The target is the protein with UniProt accession P30636, and the site is a set of strands and adjoining loops toward its C-terminal end.

Target sequence: MSKKLKPFEILEDSCASVCIWLNGEPTAISNRAENLWNKAKYRVATDGAVNEILKRKSFVEWPHIICGDFDSINKQIDTKNAKVVHLPDQDYTDLSKSVQWCLEQKTLTSWEFENIVVLGGLNGRFDHTMSTLSSLIRFVDSQTPVIVLDSRNLVLAVPTGDSNLDVNLEMTTKMCGIIPIVQKETIVSSIGLKYEMENLALEFGKLISTSNEVTTSQVFLKSSSSLIFSIELENWVYKLDSL

The binder is a 120-residue nanobody that starts as: EVQLVESGGGLVQPGRSLTLSCAASGFTFSSYYYGWYRQAPGKQRELVAAIYERGKLYADSVKGRFTISRDNAKNSIYLQMNSLRPEDTALYYCARYTTGSWTSSGFDYWGQGTQVTVSS

The two are predicted to dock like this:
Amino acid sequence: MSKKLKPFEILEDSCASVCIWLNGEPTAISNRAENLWNKAKYRVATDGAVNEILKRKSFVEWPHIICGDFDSINKQIDTKNAKVVHLPDQDYTDLSKSVQWCLEQKTLTSWEFENIVVLGGLNGRFDHTMSTLSSLIRFVDSQTPVIVLDSRNLVLAVPTGDSNLDVNLEMTTKMCGIIPIVQKETIVSSIGLKYEMENLALEFGKLISTSNEVTTSQVFLKSSSSLIFSIELENWVYKLDSL
Amino acid sequence: EVQLVESGGGLVQPGRSLTLSCAASGFTFSSYYYGWYRQAPGKQRELVAAIYERGKLYADSVKGRFTISRDNAKNSIYLQMNSLRPEDTALYYCARYTTGSWTSSGFDYWGQGTQVTVSS
Repeated sequence: MSKKLKPFEILEDSCASVCIWLNGEPTAISNRAENLWNKAKYRVATDGAVNEILKRKSFVEWPHIICGDFDSINKQIDTKNAKVVHLPDQDYTDLSKSVQWCLEQKTLTSWEFENIVVLGGLNGRFDHTMSTLSSLIRFVDSQTPVIVLDSRNLVLAVPTGDSNLDVNLEMTTKMCGIIPIVQKETIVSSIGLKYEMENLALEFGKLISTSNEVTTSQVFLKSSSSLIFSIELENWVYKLDSL
Repeated sequence: EVQLVESGGGLVQPGRSLTLSCAASGFTFSSYYYGWYRQAPGKQRELVAAIYERGKLYADSVKGRFTISRDNAKNSIYLQMNSLRPEDTALYYCARYTTGSWTSSGFDYWGQGTQVTVSS
């Protein structure tokens, strides 16, 4: 049974997404990310992101939800019309708590969305980047995909078993990586990559697939464990050059 | 001294088959991974196939036509090339890998190559 992965749907105008602004590293937020944020059906900011959103108030919409550890949030922050949600659990990262809360809104409220897109999880402190990857693996089997995006990267988890991954070739340089970060040997087979794997054993610290390249808009992956898939985004800012 | 010696190249017609061989000496053969690269005139060297302890990797242009294999008893690596096409014409190199990415310089030794020419 093959799982269909459509991570580029978050970039379509008709896609209903939750956008989580995790933390604002200024260099991680791009015009593409600002557009995703503004078009999102639901905008969720973690408490660490609020100041950065305020700095960009001429360019980005105010969040619907501000969430975080309220014991540390100063009431002097003007939340305007955003709902404030307290997520105090110290055993989980801000990303994991935010994603879990959003998924719960599908059942607890009338929220309808097809994807969760995360901004701000791939830059800054490296241990936070590793925590972002851990959270992607944690939610890999969710019915609602979680995709992390910054100015240069689109990153998601690929589940165990067979997956078909839709790639919008016009929005990517096609450069990609298949990273076996689960702590065990991961056997991979693929179709639609420049370097095709045939029951290849990948393992962090031994063999990983970097600088591979997507060759088709449909990439098949068969994997014995969850993987991280990364793909480099094309610089879209001025793809309107006259030829 | 570490040596990788390719053989089995030649001139063949399109649609025919060849088997390339690579004889390895001067090191413990079973401790390494191996691949075949090729370089056509005026082009960059490209990876064709690699064989690891578990599993194989193929360039998409050759998957289904080429098969890499190894024989630890003979310290040898093979490339079976079926359904050859004119675009397969190149100098074929055997390479020894350590670990890492196959798209970067992950090999530490390679041979002088064997020429394959596919022409009608």

Residues are numbered sequentially along each chain, not by an antibody scheme. Every structure and every effect on binding described here is computed rather than measured.

At the outset, the binder's CDR2 pairs backbone to backbone with target Glu196, Glu198 and Ala201. Its CDR3 lays Trp102 across target Tyr195, Met197, Leu200, Leu207 and Ser209. This is our first baseline, the best design so far, from which each variant is made.

Which direction does predicted binding move with R54V, T99E and T103N? Hardly anywhere, so the baseline stays. Binder Arg54 forms a salt bridge with target Glu185 and a backbone bond with Ala201; valine keeps neither. Binder Asn103 trades contacts with target Tyr195 and Thr210 for a hydrogen bond to Ser211, while binder Glu99 settles against target Lys206. Gains may offset losses.

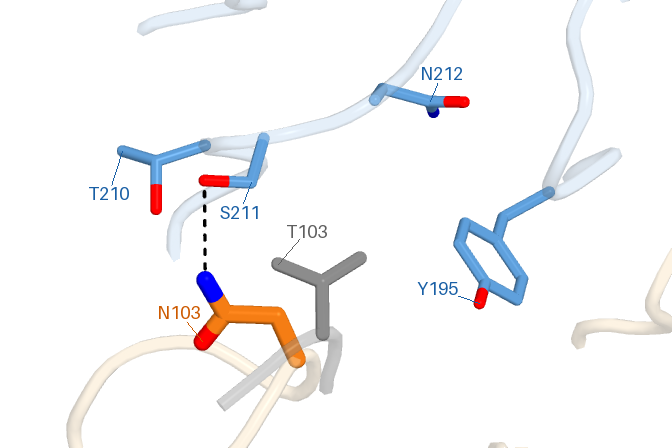
T103N beside target Tyr195, Thr210 and Ser211, with the old side chain gray, the new one orange and target residues blue. Each close-up shows one of several predicted models, with close polar atoms joined by dashes; a bond that most other predictions lack is treated as absent in the text.

What do Y52T, R54S and T99E do to predicted affinity? They reduce it sharply. Binder position 54 again loses its contacts, and the small Thr52 reaches target Leu200 but, unlike tyrosine, misses Leu207. Binder Trp102 also leaves target Tyr195 and Ser209. Thinner cover over this hydrophobic patch plausibly adds to the cost.

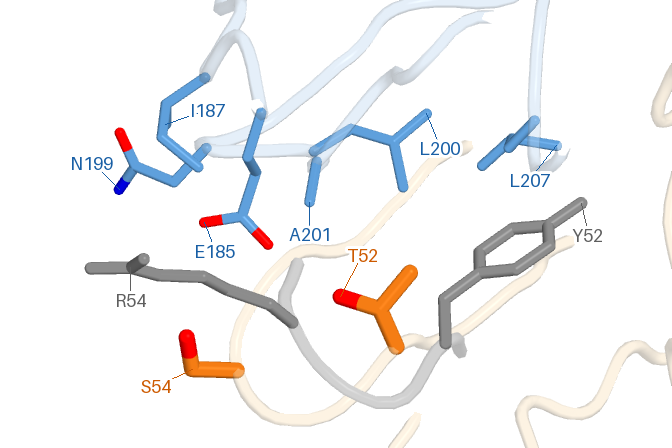
Y52T and R54S near target Glu185, Leu200, Ala201 and Leu207.

Are R54F, K56R and T99Q expected to increase affinity? No, a large decrease is expected. Phenylalanine cannot replace the salt bridge from binder Arg54 to target Glu185, but the variant cannot be placed reliably, so no new contacts tell us which mutation matters.

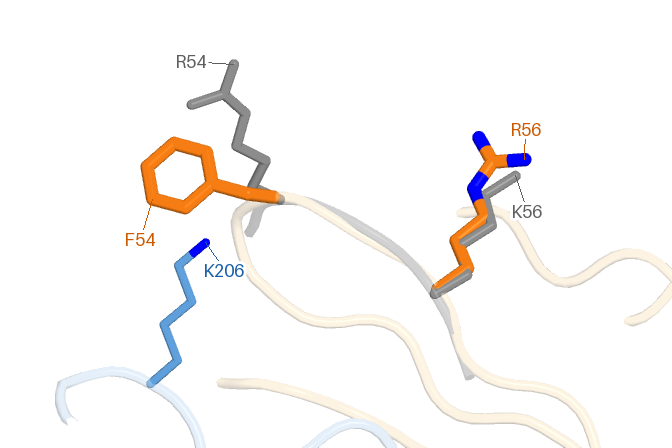
R54F and K56R with target Lys206, the old binder laid onto the new pose.

In which direction do R54K, K63R and T99P push modelled binding? Probably downward, and the baseline holds. Binder Lys54 keeps the bridge to target Glu185 but loses Ile187, and binder Arg63 adds contact with target Ile191. The binder shifts, and its Trp102 leaves target Tyr195. Proline may constrain CDR3 awkwardly, though it is not tested alone.

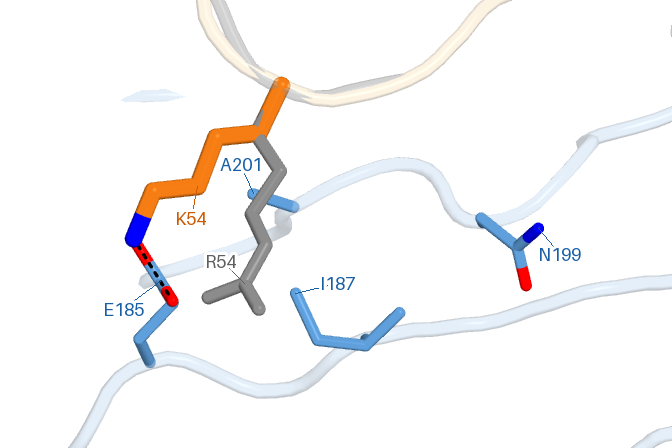
R54K beside target Glu185, Ile187 and Ala201.

Which way does computed binding move with T103S, S104P and G106E? Upward, making this the baseline. Binder Ser103 gives up threonine's contacts with target Tyr195, Thr210 and Ser211, and neither of the other positions holds the target before or after. The contacts do not explain the gain.

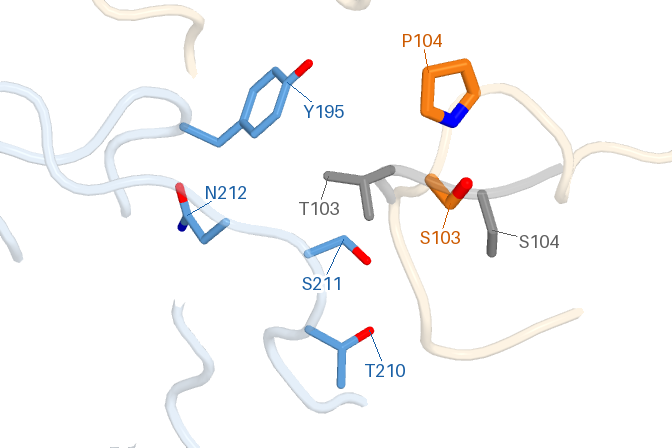
T103S and S104P near target Tyr195, Thr210 and Ser211.

What do R54S, L57N, A59Y, S101F and W102Y do to expected affinity? They reduce it greatly, leaving no trustworthy bound structure. In the baseline, binder Leu57 rests on target Tyr195 and Met197, and binder Trp102 on target Leu200 and Ser209. Polar or smaller replacements may suit that surface poorly, and the charge facing target Glu185 goes too, but the mutations cannot be separated.

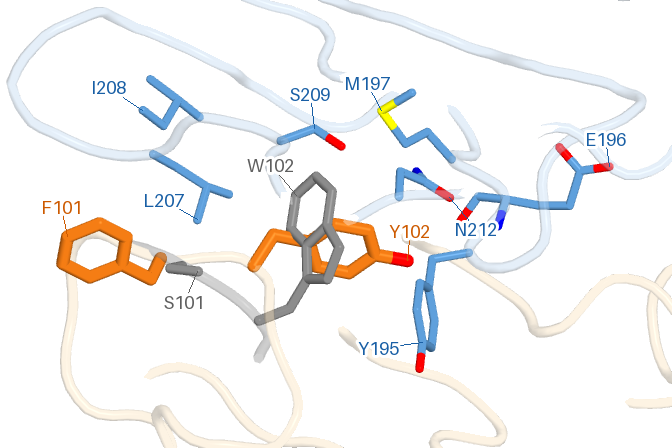
W102Y and S101F with target Tyr195, Met197, Leu207 and Ser209.

Are R54K, K63R, S103V, P104D and E106G expected to increase affinity? Yes, and all five enter the baseline. Binder Val103 puts a nonpolar group against target Tyr195, where serine has no lasting contact. Binder Arg63 adds a salt bridge to target Glu196 and a hydrogen bond to the Ser190 backbone. Binder Lys54 preserves the bridge to target Glu185, and binder Trp102 gains a bond to the backbone of target Thr210. Since R54K and K63R also appear in a probable loss, the CDR3 context may be decisive.

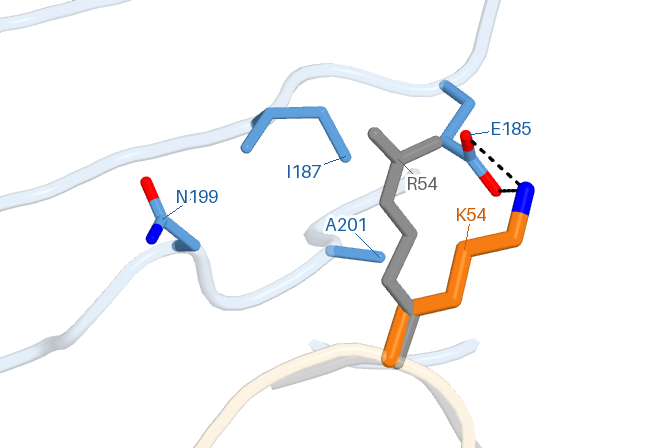
R54K with target Glu185, Ile187, Asn199 and Ala201.

In which direction do Y33A and D104S push predicted binding? Steeply downward. Binder position 33 has no stable target contact in either form, and position 104 only grazes the surface. Yet binder Lys54 loses its bridge to target Glu185, and binder Glu53 now lies near that like charge. Perhaps the binder's Tyr33 braces CDR2 from within.

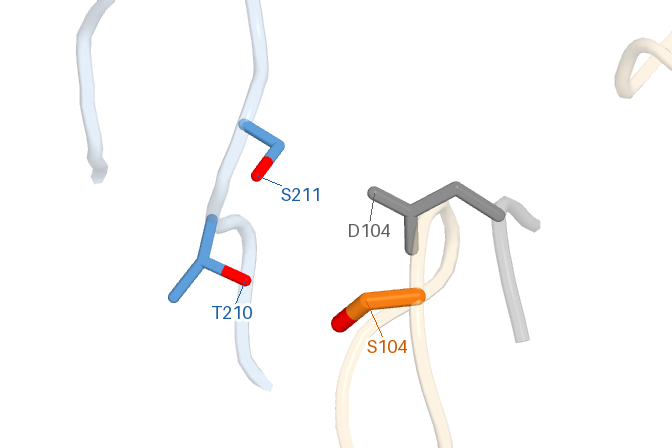
D104S near target Thr210 and Ser211.

Where does modelled binding move with D104S alone? Nowhere much, and the baseline stays. Serine gives up only aspartate's faint touch on target Thr210 and Ser211. This points to Y33A as the source of the preceding loss: a residue can matter without touching the target.

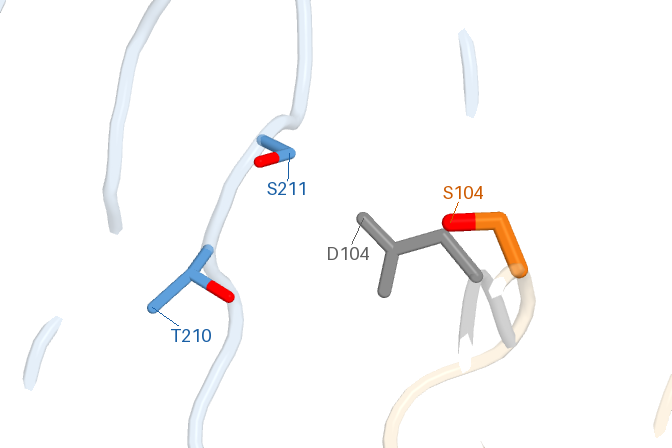
D104S alongside target Thr210 and Ser211.

What do A59V and T99L do to predicted affinity? They raise it slightly, and both are carried forward. Binder Val59 only brushes target Lys194, as alanine does, and binder position 99 has no persistent partner either way. The contacts offer no clear reason.

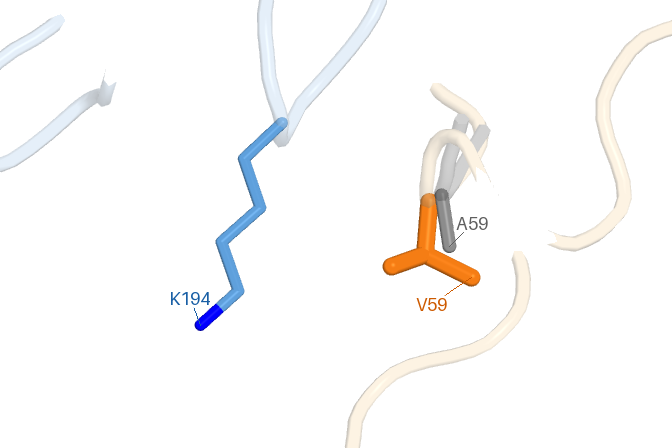
A59V beside target Lys194.

Are V59A, L99T and D104P expected to increase affinity? No, a slight decrease is expected. The mutated positions remain marginal to the interface, while binder Trp102 gains packing on target Met197, Leu200 and Ile208. Undoing the previous pair fits the small loss, although the contacts do not account for it.

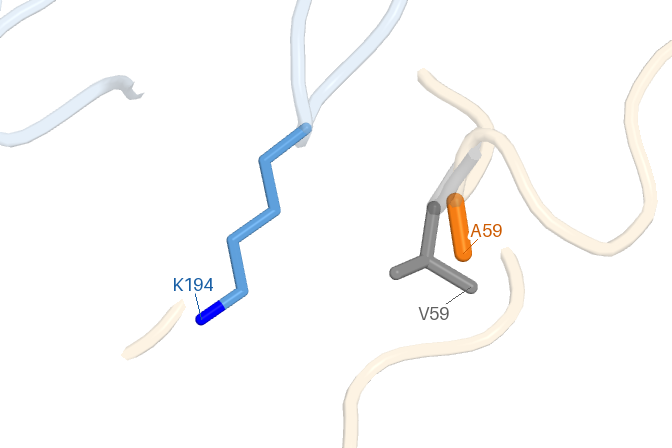
V59A beside target Lys194.

In which direction do Y52I, K56H and W102H push computed binding? Far downward. Binder Ile52 and His56 keep their predecessors' contacts. Binder His102, smaller and more polar than tryptophan, leaves target Leu207 and Ser209 to lie on Thr210 and Ser211. Binder Lys54 also loses its bonds to target Glu185 and Ala201, with binder Glu53 again near the former. Both lost packing and charge repulsion may contribute.

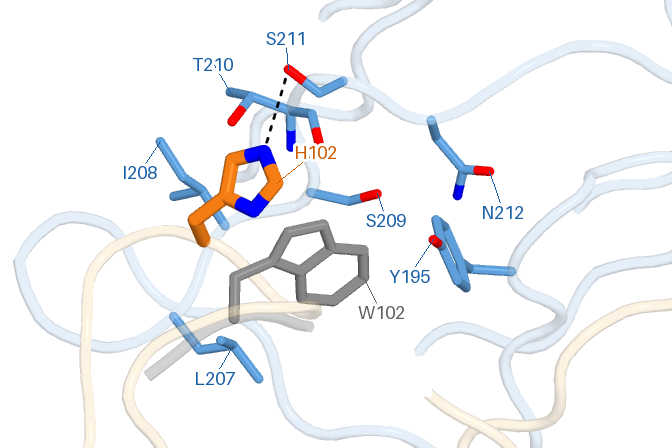
W102H among target Leu207, Ser209, Thr210 and Ser211.

Which direction does predicted binding move with L99T and V103T? Downward. Binder Thr99 picks up target Lys206. Binder Thr103 still meets target Tyr195 and adds a bond to the Thr210 backbone, but binder Trp102 loses its own bond there, and binder Arg63 leaves target Ile191. New hydrogen bonds need not help, perhaps because polar groups must shed water to form them.

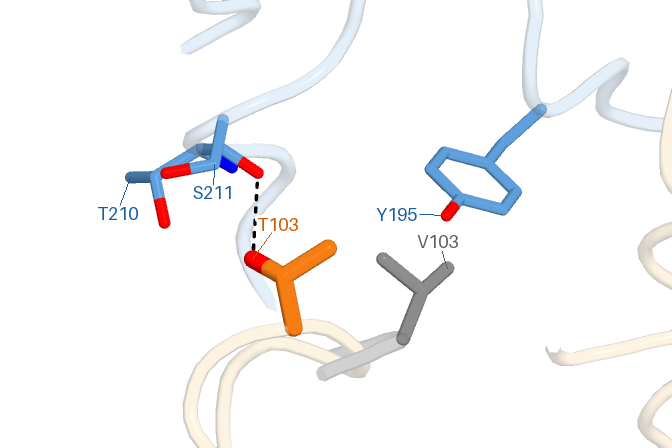
V103T near target Tyr195, Thr210 and Ser211, the old binder laid onto the new pose.

What do L99T and D104S do to expected affinity? They leave it about the same, so the baseline stands. Neither binder position holds the target before or after. Since L99T is tolerated here, V103T is the likelier cause of the preceding drop.

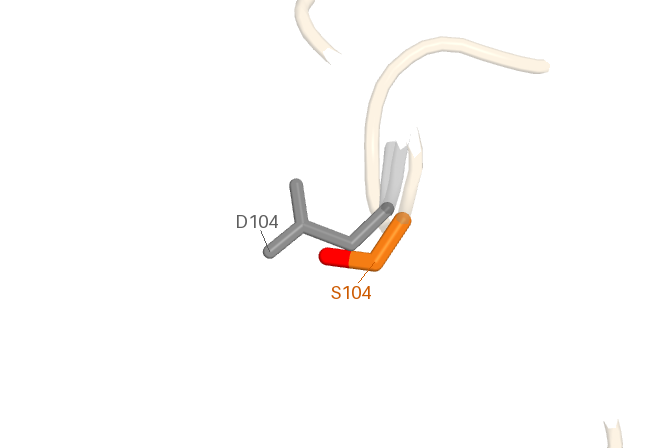
D104S, with no target residue close enough to draw.

The best design overall carries R54K, A59V, K63R, T99L, T103V and S104D. It is predicted to bind far better than the start, with a confidently modelled interface.

Final sequence: EVQLVESGGGLVQPGRSLTLSCAASGFTFSSYYYGWYRQAPGKQRELVAAIYEKGKLYVDSVRGRFTISRDNAKNSIYLQMNSLRPEDTALYYCARYTLGSWVDSGFDYWGQGTQVTVSS

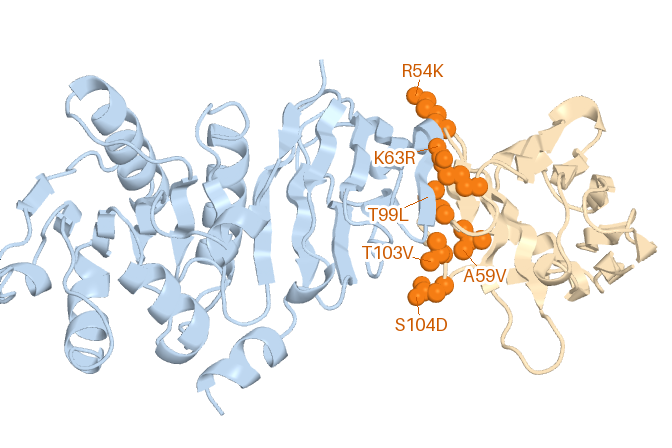
The final complex, target pale blue and binder pale orange, with side chains that differ from the start as orange spheres.

So what does this target want? The predictions favor aromatic and aliphatic cover for its hydrophobic patch: binder Tyr52 on target Leu200 and Leu207, binder Trp102 on target Leu207, and binder Leu47, Leu57 and Val103 around target Tyr195. They favor backbone pairing through binder positions 54, 56, 58 and 60, a positive side chain at 54 facing target Glu185, and a long basic one at 63 beside target Glu196. Binder positions 99 and 104 are more forgiving.

They disfavor trimming binder Tyr33 to alanine and, apparently, swapping its Val103 for threonine. Variants that shrink binder Tyr52 or Trp102, or bring its Glu53 near target Glu185, are also predicted to fare badly, though that evidence comes only from combined mutations.